# A nanobody against a SUKH superfamily protein

A tryptophan on a loop of the target, a SUKH superfamily protein from Actinomycetes, meets both the framework and CDR2 of the starting nanobody. Elsewhere in the site, CDR3 lies against a mix of aromatic, aliphatic and charged residues.

Target sequence: MTAGGFLRASTYWTGPDLTDGLVSAAEEKFGYCLPTSLVDLLYQCNGGVPAGTFFRMTTPTSWAPDHFEIDAILGIGGPRGFYNEDDTGSDYLIREWGYPPIGVVLCATPSGGHDTVMLDYRALGPAGEPAVAYIDEDRVPQKIADSFADFMTSLETPDDYDR

Starting nanobody: QVQLQESGGGLVQPGGSLRLSCSASGSLEDIYMVGWYRQALGKQRELVANINLFGRTLYIDSVKGRFTISRDNAKNMVYLQMNSLKPEDTAVYFCNAEKDLETGWWPFDPYWGQGTQVTVSS

Predicted starting complex, target first:
């Protein structure tokens, strides 16, 4: 178990047990290689709620002067994953909600789609390690971590944040 | 499928309070996200507050600490308590319910009320 690599299962967010087939299907659909740290996490729990759900920001968001929140890390497959056969995941949000086509939508947020967190493949390309970006109502990507693993270790609990 | 009706708007002086109510004609027990949006004259409709099925809330920063959203699924009601009102809060307020489709978590088929006017006059 990694320091930031445990998700609490949720009847709403957790999909079926992840398979190599689902990972390959998602990568083929998106044209991106998913980070090993994400795939390992999703093999243990395919979508769910991390221990920390707050991310500290150095600039204001639409929701707070110094942070944003997430509801879940999205899984691969299942009804509410970032990849699914009904095309209601990452590609839908990018196509229909005006998110930048820089990678893969990673998180659900309390706003219900007004902001999100994406894997960001612009720096190293589709086979490289993606950064992590936050995208608010203005749809301008803000880099917030060098990797998914760094993003996960940066998440804080409400008690840690309120200090 | 779900019809929403807002009430509780009106004219209020700055610093005053209003409580908006939204009654739903169908069950909210299967509706993942409900919320309040507002639209000021000449502006786009914006999210004010959300509350999900588990009670998790979100507020736009400009109303945080002044507004409180709640939902009563047993009564099919959504509320917005608005305190310390400012002229900038003047808008038509809309109740919203976001259908939880078999897949996805986005508002694919949202339900909207007709709106209720809130006017904060100096």

Every structure here, and every gain, loss or neutral effect, is computed rather than measured. Numbering is sequential along each chain and follows no antibody scheme. Each variant is compared with its parent, the best design so far. Residues belong to the nanobody unless marked as the target's.

## CDR2 beside the target's Trp63, and the neighbouring loops

The first variant changes Tyr32 to Phe and Met33 to Glu in CDR1, and Leu58 to Pro in CDR2. Tyr32 rests on target Tyr12, Met33 grazes target Pro110 and Gly112, and Leu58 lies against target Trp63, Pro110 and Ser111. Predicted affinity decreases sharply. No reliable binding arrangement emerges, so contacts cannot explain the loss, though proline lacks a backbone NH and may distort CDR2.

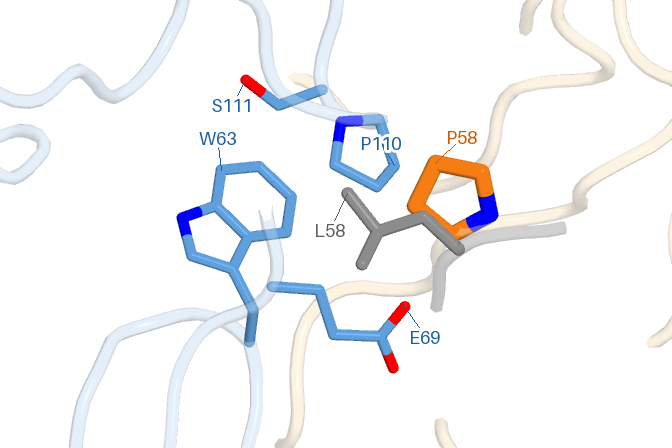
Leu58 to Pro, with the old side chain gray, the new one orange, and target Trp63, Glu69, Pro110 and Ser111 blue. These views use one predicted model apiece and draw its polar contacts as dashes; a bond that most other predictions lack is treated as absent in the text.

Next come Tyr32 to Lys, Leu58 to Tyr and Phe108 to Asp, the last replacing a CDR3 ring that contacts target Thr88 and Tyr92. This variant ranks far worse, again without a dependable model of the complex. Putting a charge where a hydrophobic ring sat is one plausible cost.

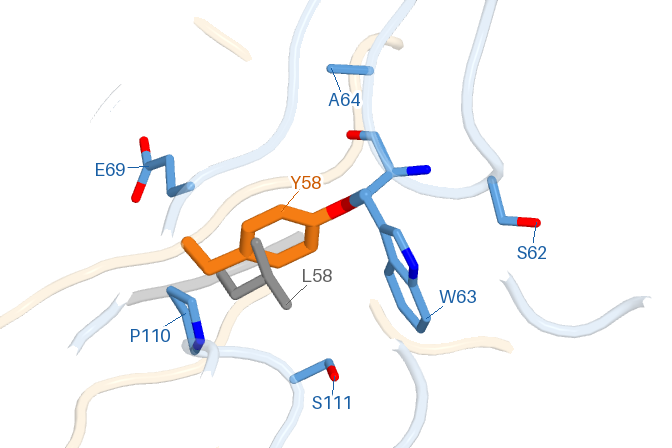
Leu58 to Tyr near target Trp63, Glu69, Pro110 and Ser111.

Another variant combines Leu58 to Tyr, Tyr59 to Gln and Asp100 to Leu. Tyr59 only brushes target Trp63, while Asp100 in CDR3 hydrogen-bonds to target Tyr12 and forms a salt bridge with target Arg80. Computed binding goes down steeply. Positions 58 and 59 keep their partners and Ile60 reaches target Trp63, but Leu100 merely leans on target Tyr12. Leucine can replace neither polar interaction, which probably contributes.

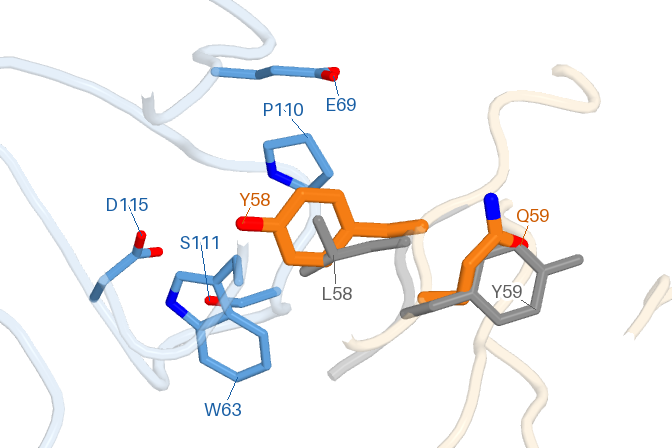
Leu58 to Tyr and Tyr59 to Gln, with target Trp63, Pro110 and Ser111.

Tyr32 to Ile and Leu58 to Phe are then tried with Trp106 to Leu. In CDR3, Trp106 hydrogen-bonds to the backbone of target Thr88 and covers target Gly89, Tyr92 and Leu93. The modelled interface deteriorates greatly. Ile32 and Phe58 retain the old contacts, whereas Leu106 sits against target Leu93, Trp97, Gly112 and Gly113. Losing the indole's breadth and hydrogen bond may matter, as may the added bulk at 58.

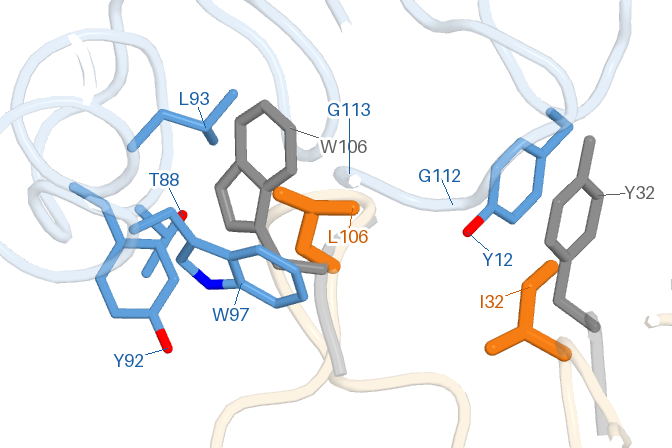
Trp106 to Leu and Tyr32 to Ile, with target Tyr12, Thr88, Tyr92, Leu93 and Trp97.

Now consider Leu58 to Tyr, Tyr59 to Leu and Gly104 to Phe. The backbone of Gly104, in CDR3, hydrogen-bonds to target Pro79 and Thr88. These changes are predicted to diminish binding severely. Phe104 touches target Tyr12, Trp13, Leu74 and Arg80, and its backbone now bonds to that tyrosine, but both original hydrogen bonds disappear. Glycine may permit a loop shape that phenylalanine cannot hold, although Tyr58 is also a suspect.

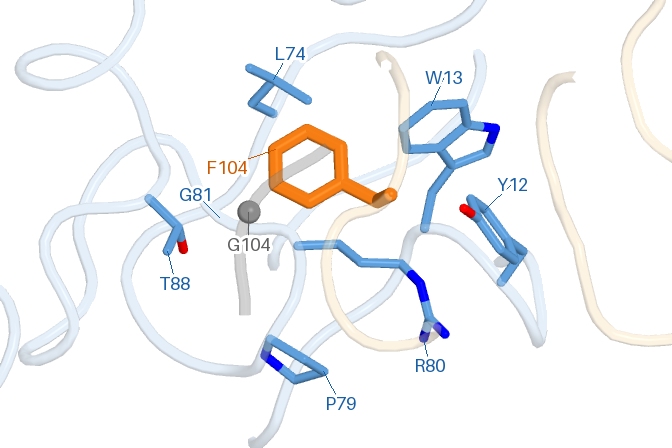
Gly104 to Phe, with the old binder laid onto the new pose near target Tyr12, Trp13, Pro79, Arg80 and Thr88.

Tyr59 to Arg, Asp100 to Tyr and Phe108 to Ser together alter a glancing contact with target Trp63, the bridge to target Arg80 and a ring beside target Tyr92. The variant ranks much worse and cannot be placed on the target with confidence. Removing the acid and the hydrophobic ring together may leave CDR3 poorly anchored.

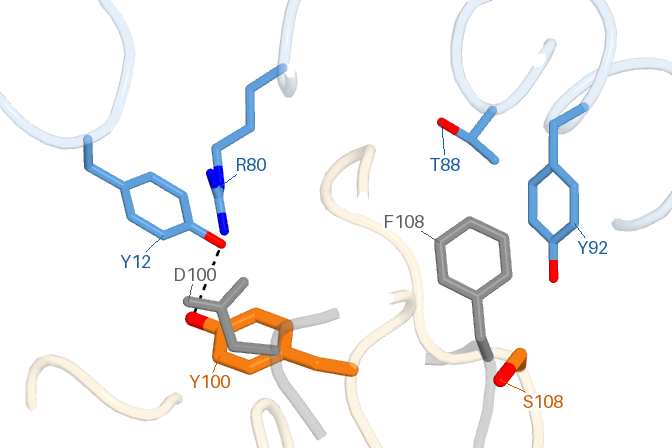
Asp100 to Tyr and Phe108 to Ser, with target Tyr12, Arg80, Thr88 and Tyr92.

## Around the target's Tyr12 and Arg80

Tyr32 to Lys, beside target Tyr12, is now paired with Thr103 to Ser. Thr103 in CDR3 touches target Pro79 and hydrogen-bonds to target Asp86 and Thr88. Predicted affinity is essentially unchanged, and the starting design remains the parent. Ser103 keeps both hydrogen bonds, as suits another hydroxyl side chain. Lys32 hardly reaches target Tyr12, but Leu53 now contacts it. This suggests that Lys32 is not the main problem in the earlier variant containing it.

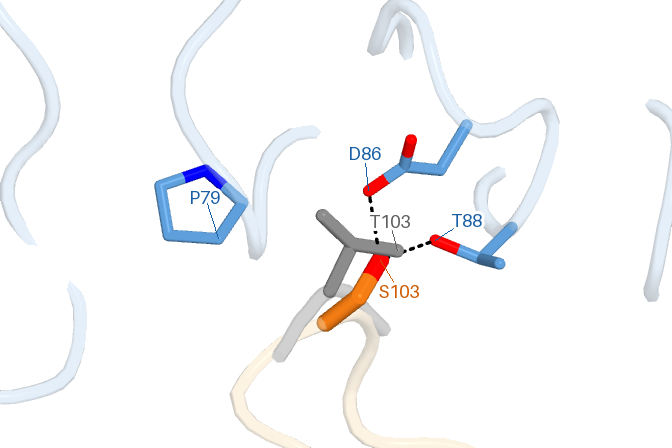
Thr103 to Ser beside target Pro79, Asp86 and Thr88.

Leu58 to Tyr with Asp100 to Glu enlarges the residue on target Trp63 and lengthens the acid facing target Arg80. Computed binding goes down a long way, leaving no trustworthy structure to inspect. Since the charge is preserved, suspicion leans toward tyrosine, but the pair does not separate the two.

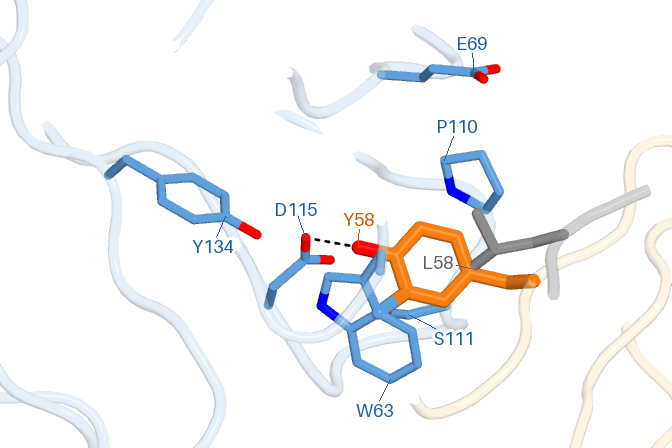
Leu58 to Tyr amid target Trp63, Glu69, Pro110, Ser111, Asp115 and Tyr134.

The next pair is Leu58 to Ile and Trp105 to Phe. Leu58 lies on the patch around target Trp63, while Trp105 in CDR3 contacts target Trp13, Leu74, Arg80 and Ala108. The pair is predicted to boost binding, and this variant becomes the parent. Ile58 keeps target Trp63 and Pro110, and Phe105 keeps target Trp13 and Ala108. Neither gains a partner, so contacts alone do not explain the result, though one or both may fit with less strain.

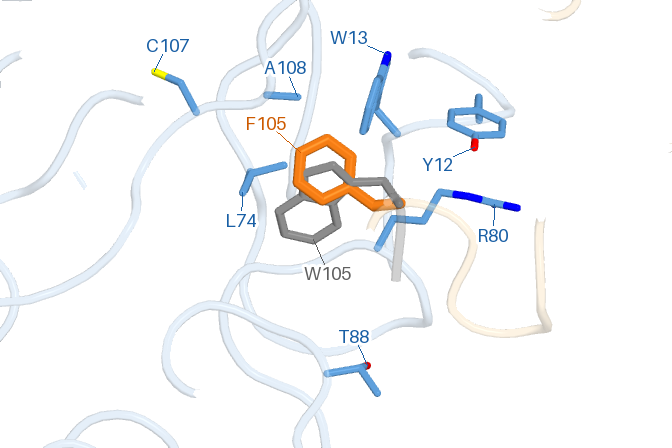
Trp105 to Phe among target Trp13, Leu74, Arg80 and Ala108.

## CDR2 and the target's Glu69, Asp71 and Pro110

On this parent, Asn52 to Arg accompanies Ile58 to Phe. Asn52 in CDR2 has no steady partner, and Ile58 rests on target Trp63 and Pro110. The variant ranks far worse, and its placement is uncertain. Two larger side chains may crowd this face of the nanobody.

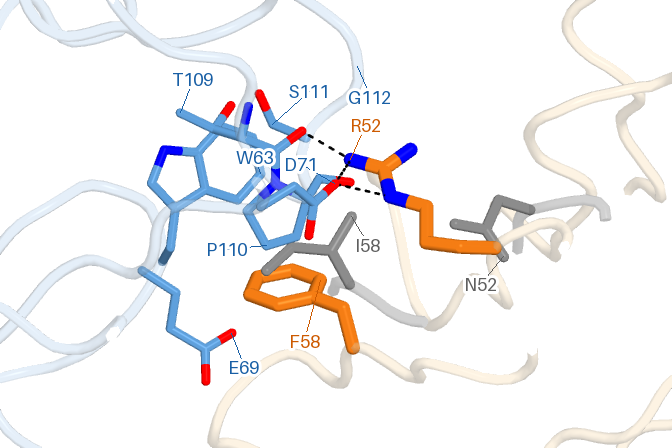
Ile58 to Phe and Asn52 to Arg, with target Trp63, Glu69, Asp71 and Pro110.

Arg56 to His, Glu102 to Met and Phe108 to Gln follow. Arg56 in CDR2 forms salt bridges with target Glu69 and Asp71. In CDR3, Glu102 skims target Pro79 and Arg80, and Phe108 contacts target Thr88 and Tyr92. Predicted affinity decreases, and the nanobody shifts. His56 offers the acids hydrogen bonds in place of salt bridges, and Met102 finds target Arg80, Gly89 and Leu93. Gln108 disengages, while Phe105 leaves target Trp13 and Ala108. Histidine, being mostly neutral, probably complements the acidic pair less well, though the CDR3 rearrangement could matter equally.

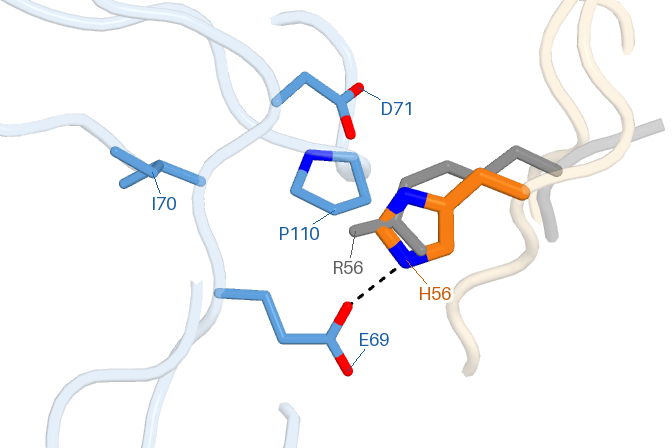
Arg56 to His beside target Glu69, Ile70, Asp71 and Pro110.

Ile58 to Phe is then joined by Asp100 to Glu. Ile58 sits against target Trp63 and Pro110, and Asp100 bridges to target Arg80. The modelled interface deteriorates. Phe58 adds target Ser111, but Glu100 has no steady partner, and framework Asp61 loses its backbone hydrogen bond to target Ser62 and its contact with target Trp63. The ring may be displacing the neighbouring framework.

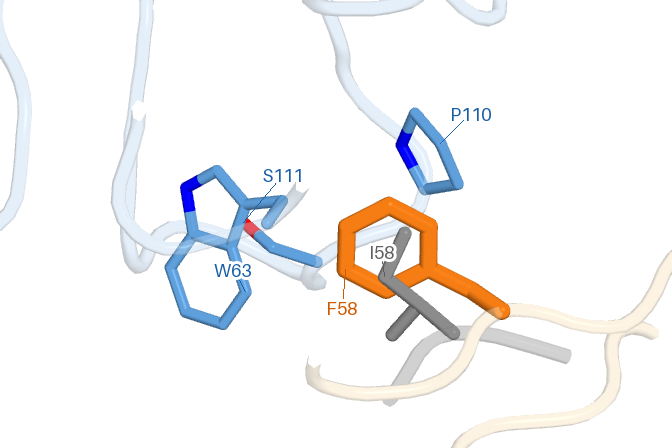
Ile58 to Phe against target Trp63, Pro110 and Ser111.

## CDR3 between the target's Arg80 and Tyr92

Within CDR3, one variant makes the changes Glu98 to Lys, Asp100 to Glu and Pro107 to Val. Glu98 has no lasting target contact, and Asp100 pairs with target Arg80. Pro107 rests on target Trp97, with a backbone hydrogen bond to target Tyr92. Computed binding goes up, and all three changes pass into the new parent.

Glu100 keeps the salt bridge and also hydrogen-bonds to target Tyr12. Val107 settles against target Thr88 and Tyr92, and Phe105 gains contact with target Arg80 and a backbone hydrogen bond with target Pro79. Lys98 has no steady partner either. Because Glu100 also appears in two losing variants, its extra reach seems to help, if at all, only in a suitable setting.

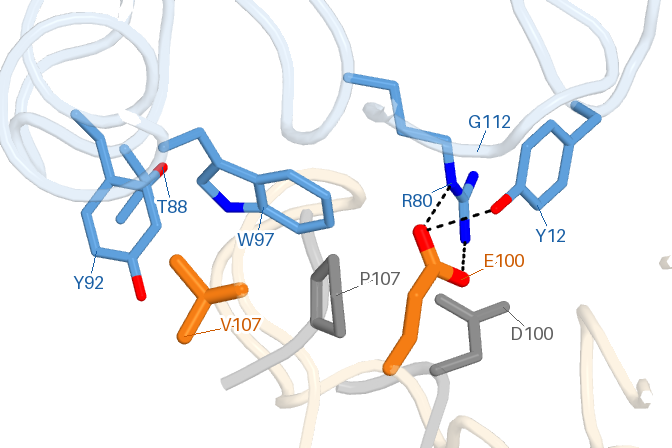
Pro107 to Val and Asp100 to Glu, with target Tyr12, Arg80, Thr88, Tyr92 and Trp97.

Tyr32 to Met, Val107 to Ser and Phe108 to Gly come next. Tyr32 contacts target Tyr12, Val107 contacts target Thr88 and Tyr92, and Phe108 now only grazes target Trp97 and Gly112. Predicted affinity decreases greatly. Met32 keeps its partner, but Ser107 and Gly108 scarcely meet the target, and Trp106 loses target Leu74 and Gly89. The smaller residues probably remove hydrophobic support and loosen the loop.

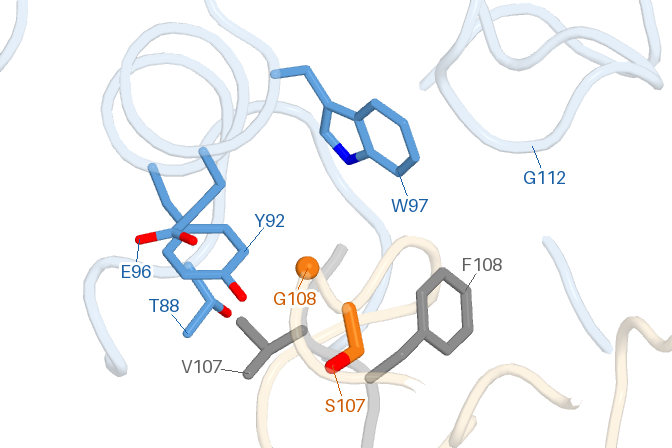
Val107 to Ser and Phe108 to Gly near target Thr88, Tyr92, Glu96 and Trp97.

Another variant carries Glu100 to Asn, Phe105 to Gly and Val107 to Ala. Glu100 engages target Tyr12 and Arg80, Phe105 lies against those two and target Trp13, and Val107 meets target Thr88 and Tyr92. It ranks worse than the parent. Asn100 keeps the hydrogen bond but loses the salt bridge, Gly105 offers only backbone hydrogen bonds, and Ala107 touches just target Tyr92. Lost charge and lost hydrophobic surface are both likely costs.

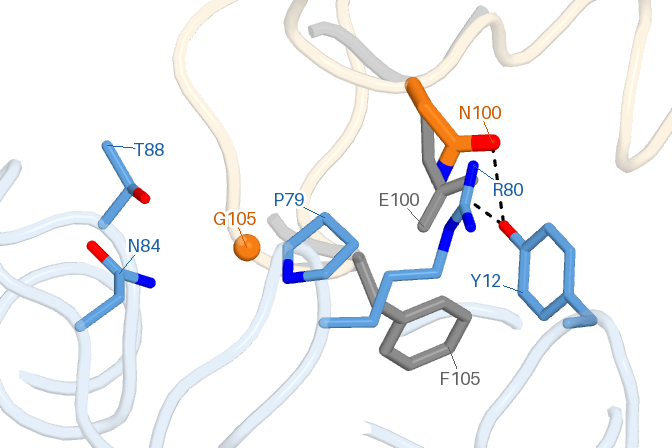
Phe105 to Gly and Glu100 to Asn, with the old binder laid onto the new pose near target Tyr12, Pro79, Arg80 and Thr88.

## The whole interface

The best design carries Leu58 to Ile, Glu98 to Lys, Asp100 to Glu, Trp105 to Phe and Pro107 to Val. It ranks far better than the start, and its interface is predicted with confidence.

Final nanobody: QVQLQESGGGLVQPGGSLRLSCSASGSLEDIYMVGWYRQALGKQRELVANINLFGRTIYIDSVKGRFTISRDNAKNMVYLQMNSLKPEDTAVYFCNAKKELETGFWVFDPYWGQGTQVTVSS

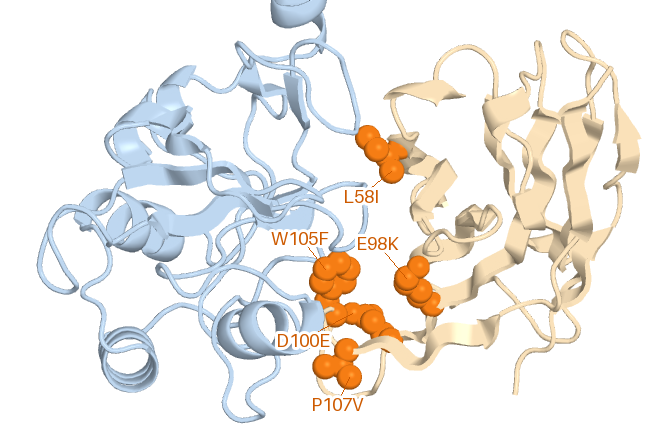
The final complex, with the target pale blue, the binder pale orange and side chains that differ from the start as orange spheres.

No change is tested alone, so the preferences at individual positions are inferences. In CDR2, the predictions favor a positive arginine at 56 facing target Glu69 and Asp71, and a branched aliphatic residue at 58 against target Trp63 and Pro110. Framework Tyr37, Leu47, Asp61 and Lys64, never varied, support this side around target Trp63 and His114.

In CDR3, they favor an acid at 100 for target Arg80 and Tyr12, a small hydroxyl residue at 103 and glycine at 104. A hydrophobic stretch follows, with Phe105 against target Trp13, and Trp106 and Val107 against target Thr88 and Tyr92. The predictions argue against proline or an aromatic ring at 58, an uncharged residue at 100, bulk at 104, and stripping hydrophobic surface from positions 105 to 108.